Replacements in a minibinder against a bacterial DUF433 domain

The target is a DUF433 domain-containing protein from Bacteria.

Target sequence: MSQSVVKIDPEIMSGAPCFVGTRVPIQNLIDYLEGGDSIDEFLEDFPSVTREQVISFLEEAKDSVLARAV

Starting binder, 93 residues: DVLKELKEAFNGLSYKSDKVNYLAILSDDEGLAVEFEYNGKKRVIYIGRSKLKKHKEEFIELLIKLKNAEGDSDLIIKILEEMEDFYKEIINQ

Nothing here was tested at the bench: the structures, and every effect on binding, are a model's predictions.

1. Glu30 sits in a loop of the binder, facing the target's Phe46, Pro47 and Ser48. What happens if it is replaced by aspartate, which keeps the negative charge but is one carbon shorter (E30D)? The variant ranks worse than its parent, the best design so far, so Glu30 stays. In the parent, Glu30 packs against all three of those target residues and hydrogen-bonds to Ser48, both to its side chain and to its backbone. For Asp30 the model settles on no reliable placement, so its contacts can't be read. A likely reason for the drop is reach: the charge is the same, but the shorter side chain may not get to Ser48 as well.

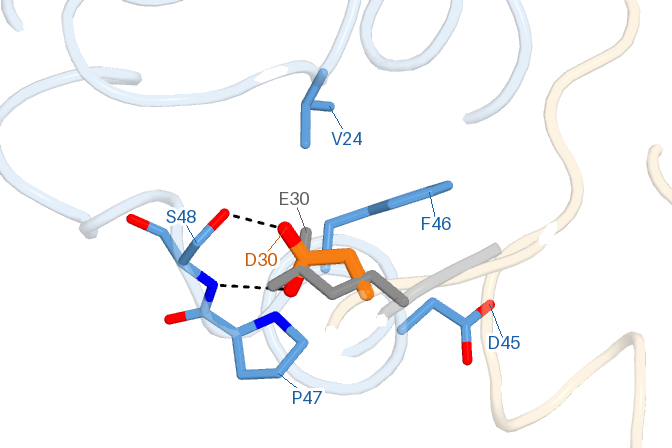
Close-up of E30D, with the old side chain in gray, the new one in orange and the target's Val24, Asp45, Phe46, Pro47 and Ser48 in blue. Each close-up shows one of several predicted models, with close polar atoms joined by dashes; the description keeps to bonds found in a majority of the models.

2. Ala33 lies on the binder's second strand, against the target's Met13. What does a small polar group do there (A33S)? The replacement is predicted to be beneficial, and Ser33 is carried forward in the new parent. The contacts don't say why. Alanine packs against Met13 before the change, and serine packs against Met13 after it, with no new hydrogen bond to the target. What can be said is that serine is only slightly larger than alanine, so the neighborhood is little disturbed.

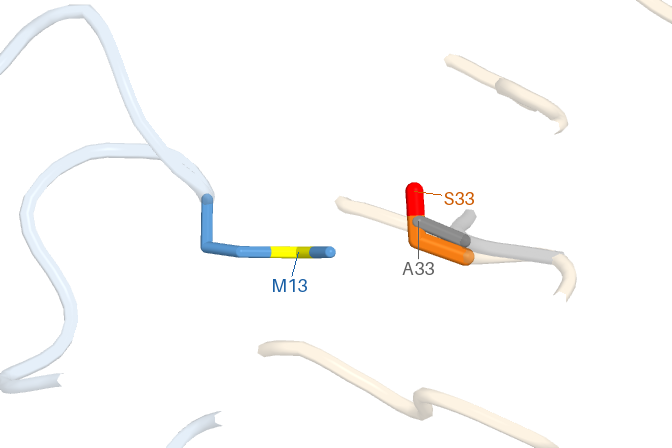
Close-up of A33S beside the target's Met13.

3. Back to Glu30, now in the parent that carries Ser33. Could a long, flexible, uncharged side chain do its job (E30M)? Predicted affinity is far lower, and the parent is kept. Met30 still packs against the target's Ser48, but the contacts with Phe46 and Pro47 are gone, and so are both hydrogen bonds to Ser48. The surroundings shift too: the binder's Asp28 loses its packing and salt bridge with the target's Arg23, while Glu35 picks up a salt bridge with that arginine, Tyr46 packs against it, and Arg49 hydrogen-bonds to the backbone of the target's Glu44. These gains don't make up the loss, probably because methionine cannot form the hydrogen bonds that glutamate made.

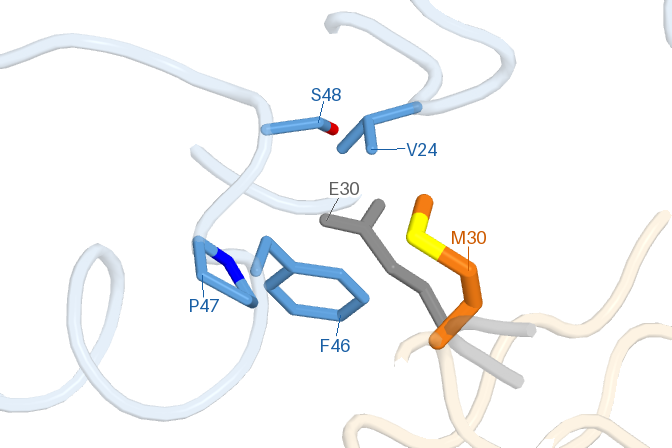
Close-up of E30M near the target's Val24, Phe46, Pro47 and Ser48.

4. The target's Phe46 and Pro47 are both nonpolar. Would an aromatic ring at position 30 exploit them (E30F)? This one is expected to hurt badly, and Glu30 remains. The parent's glutamate touches Phe46 and Pro47 while also hydrogen-bonding to Ser48; for Phe30 the model offers no trustworthy placement. The ring has no polar group to offer Ser48, which may be why nonpolar neighbors alone are not enough.

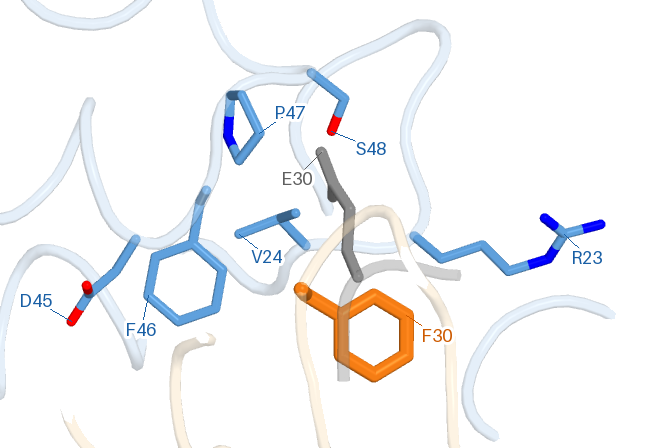
Close-up of E30F near the target's Arg23, Val24, Asp45, Phe46, Pro47 and Ser48.

5. Does aspartate at position 30 fare any differently now that Ser33 is in place (E30D again)? It ranks far worse than the parent, a larger drop than the same replacement showed before Ser33 arrived, and it is not adopted. Once more Glu30's packing and its hydrogen bonds to Ser48 are what is at stake, and once more the model cannot place Asp30 with confidence. The shorter reach remains a reasonable explanation for the direction of the result, though the contacts don't show why the penalty grows.

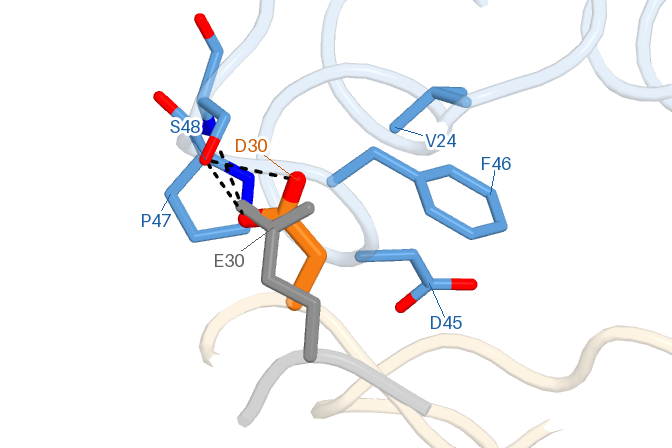
Close-up of E30D in the Ser33 parent, near the target's Val24, Asp45, Phe46, Pro47 and Ser48.

6. And if the side chain at position 30 is removed altogether (E30G)? The variant ranks worse, and the parent stands. Gly30 has no lasting contact with the target, so everything Glu30 did at Phe46, Pro47 and Ser48 disappears. Asp28 again lets go of the target's Arg23, and Ile91 stops packing against Tyr32. In exchange, Ser33 hydrogen-bonds to Arg23, Glu35 forms a salt bridge with it, and Arg49 reaches the backbone of Glu44. The simplest inference is that glycine, lacking a side chain, has nothing with which to hold Ser48.

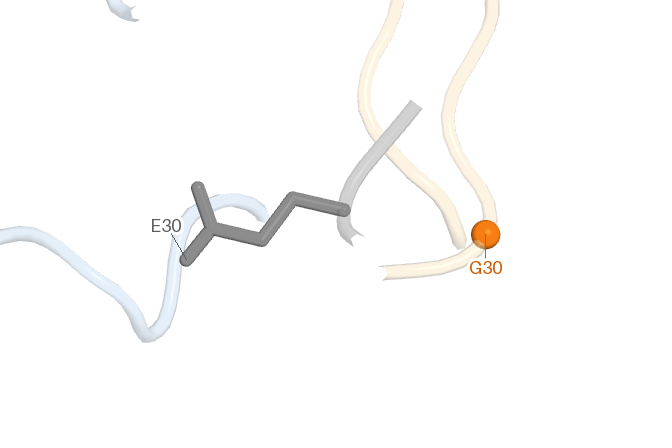
E30G, with the old binder laid onto the new pose; no target residue is close enough to be drawn.

7. Lys51, on the binder's second helix, lies near the target's Tyr32, Asp37 and Asp45. With two acids close by, does its positive charge matter (K51Q)? Predicted affinity is essentially unchanged, and lysine is kept. Its contacts with those three residues are only fleeting in this parent, and Gln51 keeps just a light touch on Tyr32. Ile91 also loses its packing against Tyr32, yet the ranking hardly moves. Perhaps a charge held this loosely contributes little.

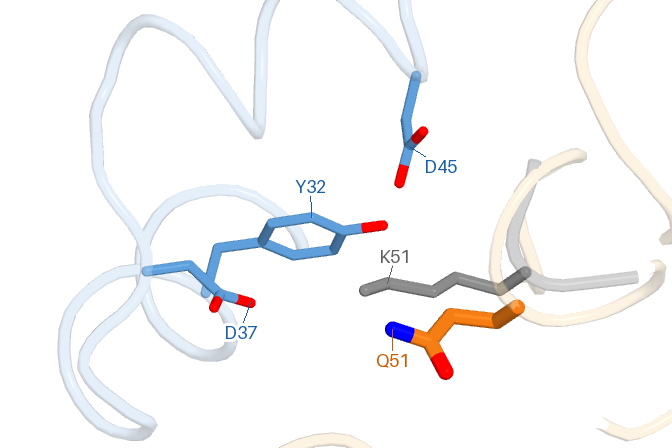
Close-up of K51Q near the target's Tyr32, Asp37 and Asp45.

8. Val44, on the third strand, packs against the target's Met13. What if a long, positively charged side chain takes its place (V44R)? The replacement is predicted to be strongly deleterious, and Val44 stays. Valine offers Met13 a compact nonpolar surface. Arg44 has no placement the model can vouch for, so its new contacts are unknown, but a bulky charge is a poor match for a nonpolar methionine, which plausibly accounts for the loss.

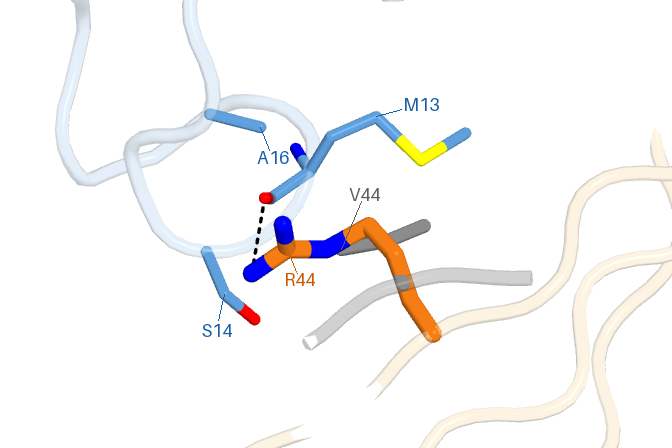
Close-up of V44R near the target's Met13, Ser14 and Ala16.

9. Gly48, also on the third strand, only grazes the target's Phe46. What does a small hydroxyl-bearing side chain add (G48S)? The variant ranks better and becomes the parent. Ser48 of the binder hydrogen-bonds to the target's Asp45 and packs against both Asp45 and Phe46. Nearby, the binder's Lys51 now forms a salt bridge with Asp45. The gain fits the idea that a small polar group suits a spot beside an acid, where glycine had no side chain to offer.

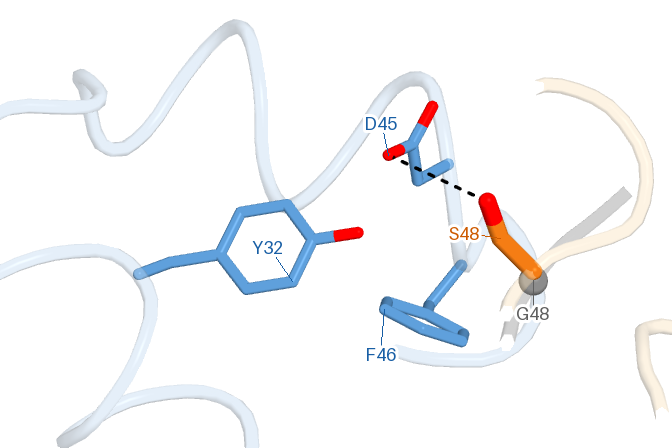
Close-up of G48S near the target's Tyr32, Asp45 and Phe46.

10. Tyr46, on the same strand, packs against five target residues: Met13, Val24, Pro25, Asn28 and Phe46. Its backbone also hydrogen-bonds to Asn28. Can a larger aromatic do the same work (Y46W)? It is expected to hurt a great deal, and Tyr46 is retained. The model gives no dependable placement for Trp46, so which of the five contacts survive is unclear. One plausible reading is size: a side chain already surrounded by so many neighbors may leave no room for a bigger one.

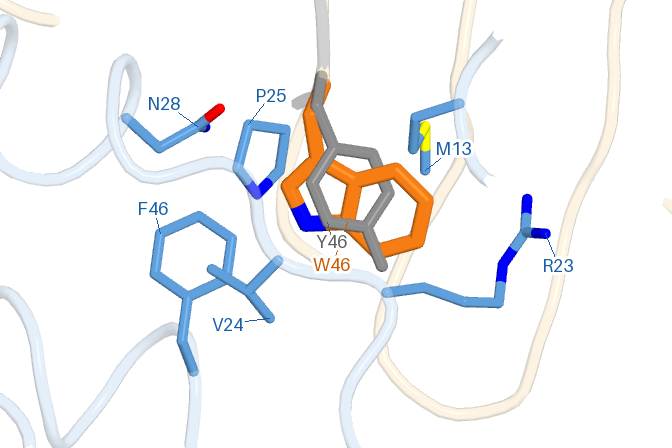
Close-up of Y46W near the target's Met13, Arg23, Val24, Pro25, Asn28 and Phe46.

11. Ile91 sits in the loop near the binder's C-terminus, against the target's Asp31 and Tyr32. Does an aromatic ring serve better there (I91F)? Predicted affinity is higher, and Phe91 joins the parent. It packs against the same two residues as isoleucine did. Around it, Ser48 gains a hydrogen bond to Tyr32, and Lys51 packs against Tyr32 while its salt bridge moves from Asp45 to Asp37. Asn92 loses its packing against Gly35. A flat ring beside the target's tyrosine may be the better match, though the rearranged neighbors could share in the effect.

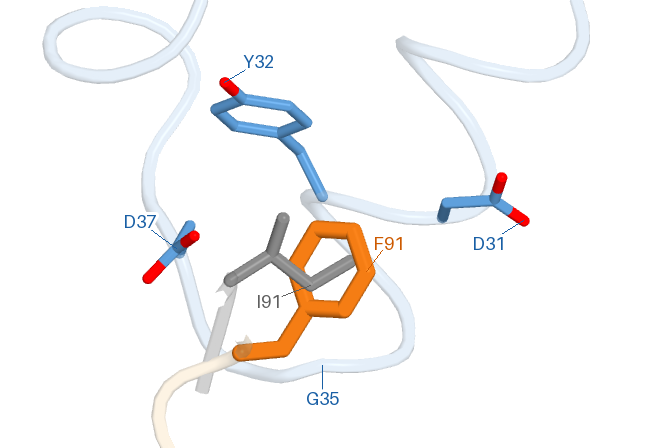
Close-up of I91F near the target's Asp31, Tyr32, Gly35 and Asp37.

12. Tyr87, on the third helix, packs against the target's Asp31 and hydrogen-bonds to it. Since Asp31 is negative, would a positive charge grip it harder (Y87K)? The variant ranks far worse, and tyrosine stays. Lys87 does pack against Asp31 and does form the salt bridge, so the expected pairing appears in the model without helping. The listed contacts don't explain so large a drop; losing the aromatic ring may be part of it.

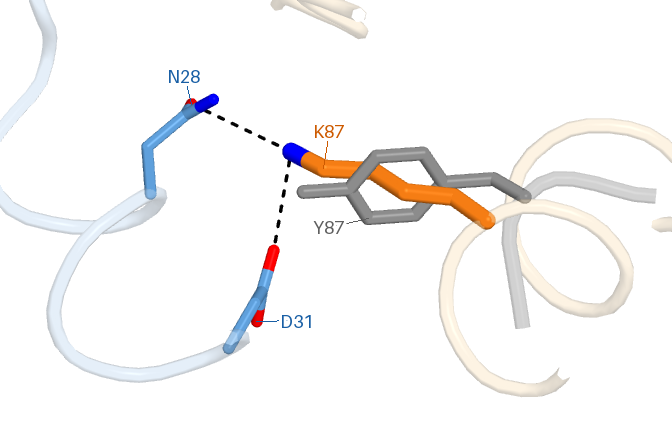
Close-up of Y87K near the target's Asn28 and Asp31.

13. Asn92 is next to Phe91 in the same loop. Does a positive charge there draw on the target's acidic residues (N92K)? The effect is predicted to be neutral, and the parent keeps its asparagine. Neither Asn92 nor Lys92 holds a steady contact with the target, so a flat result is unsurprising: a side chain that touches nothing has little to change.

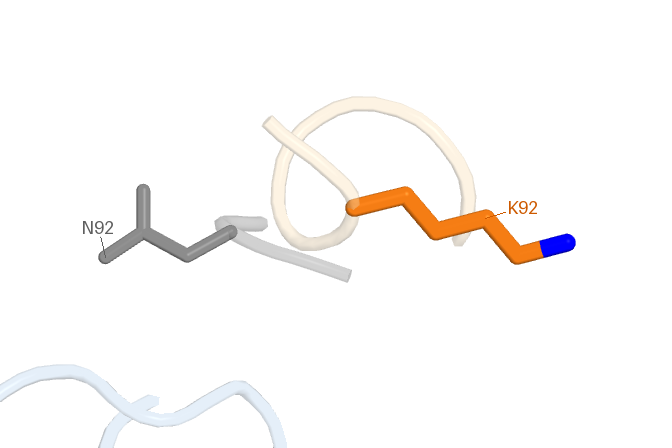
N92K, with the old binder laid onto the new pose; no target residue is close enough to be drawn.

14. In the current parent, Lys51 packs against Tyr32 and has its salt bridge with Asp37. Does giving up that charge for a nonpolar side chain cost anything now (K51L)? The ranking stays level with the parent, and lysine is kept. Leu51 still packs against Tyr32 but loses the salt bridge. Perhaps the packing offsets the missing charge, or the salt bridge was worth little to begin with.

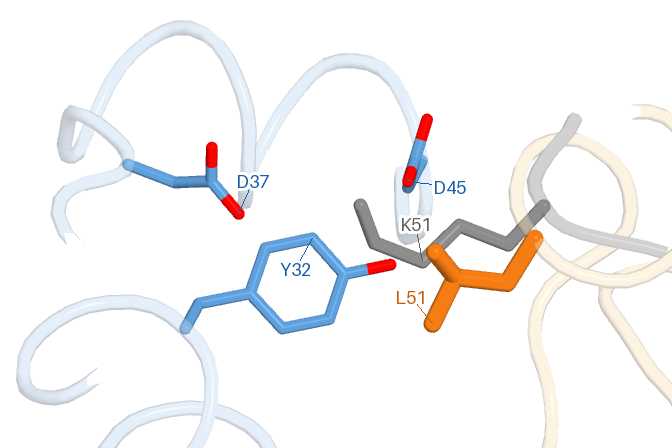
Close-up of K51L near the target's Tyr32, Asp37 and Asp45.

15. Ser33 packs against the target's Met13. Would a large nonpolar ring cover that methionine better (S33F)? It is predicted to be severely deleterious, and serine remains. Phe33 does pack against Met13, but the binder's Glu35, on the same strand, no longer does. The bulk of the ring may be crowding its neighbor out.

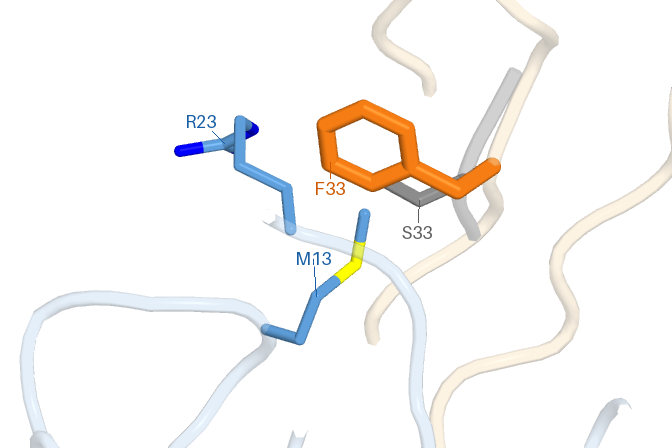
Close-up of S33F near the target's Met13 and Arg23.

16. Does a still larger aromatic, able to touch more of the target, change the picture at position 33 (S33W)? The variant ranks worse, and the parent is unchanged. Trp33 packs against both Met13 and Arg23, one residue more than serine reaches. Yet Glu35 loses its packing against Met13 and its hydrogen bond to the backbone of Ser14. Here too, size at position 33 seems to be paid for at Glu35.

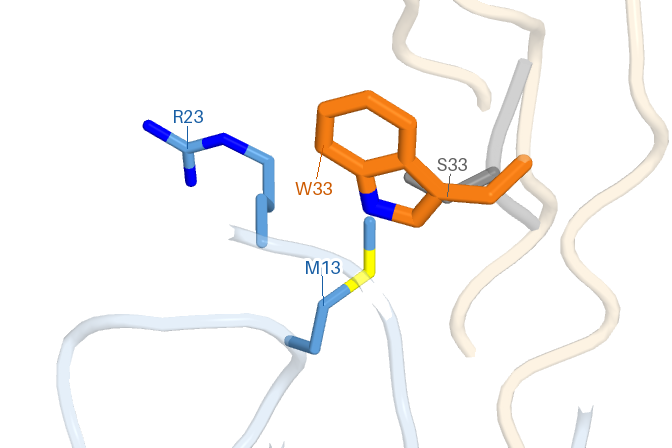
Close-up of S33W near the target's Met13 and Arg23.

The best design overall is therefore the parent carrying A33S/G48S/I91F, which ranks far better than the starting binder.

Final binder: DVLKELKEAFNGLSYKSDKVNYLAILSDDEGLSVEFEYNGKKRVIYISRSKLKKHKEEFIELLIKLKNAEGDSDLIIKILEEMEDFYKEIFNQ

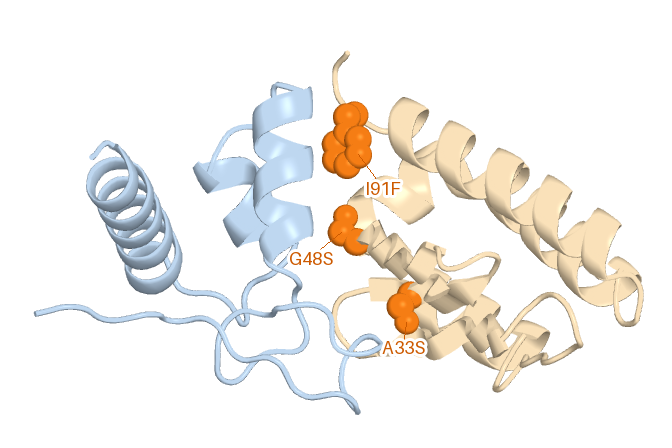
The whole final complex, with the target in pale blue, the binder in pale orange and the side chains that differ from the start as orange spheres.

What does this target want from a binder? At position 30, facing Phe46, Pro47 and Ser48, the predictions favor glutamate: aspartate, methionine, phenylalanine and glycine all fall short, so both charge and length appear to count. Against Met13, they favor a small side chain at position 33, with serine ahead of alanine and bulky aromatics to be avoided, and a compact nonpolar one at 44 rather than arginine. Tyrosine is preferred at 46, over tryptophan, and at 87, over lysine, even though lysine pairs with Asp31. Serine at 48 suits the spot beside Asp45 and Phe46, and phenylalanine at 91 suits Asp31 and Tyr32, though in both cases neighboring contacts shift as well. Positions 51 and 92 tolerate the changes tried. Asp28, which pairs with Arg23, and Glu35, which meets Met13 and Ser14, also belong to the modelled interface, but neither was replaced, so their worth is untested even in prediction.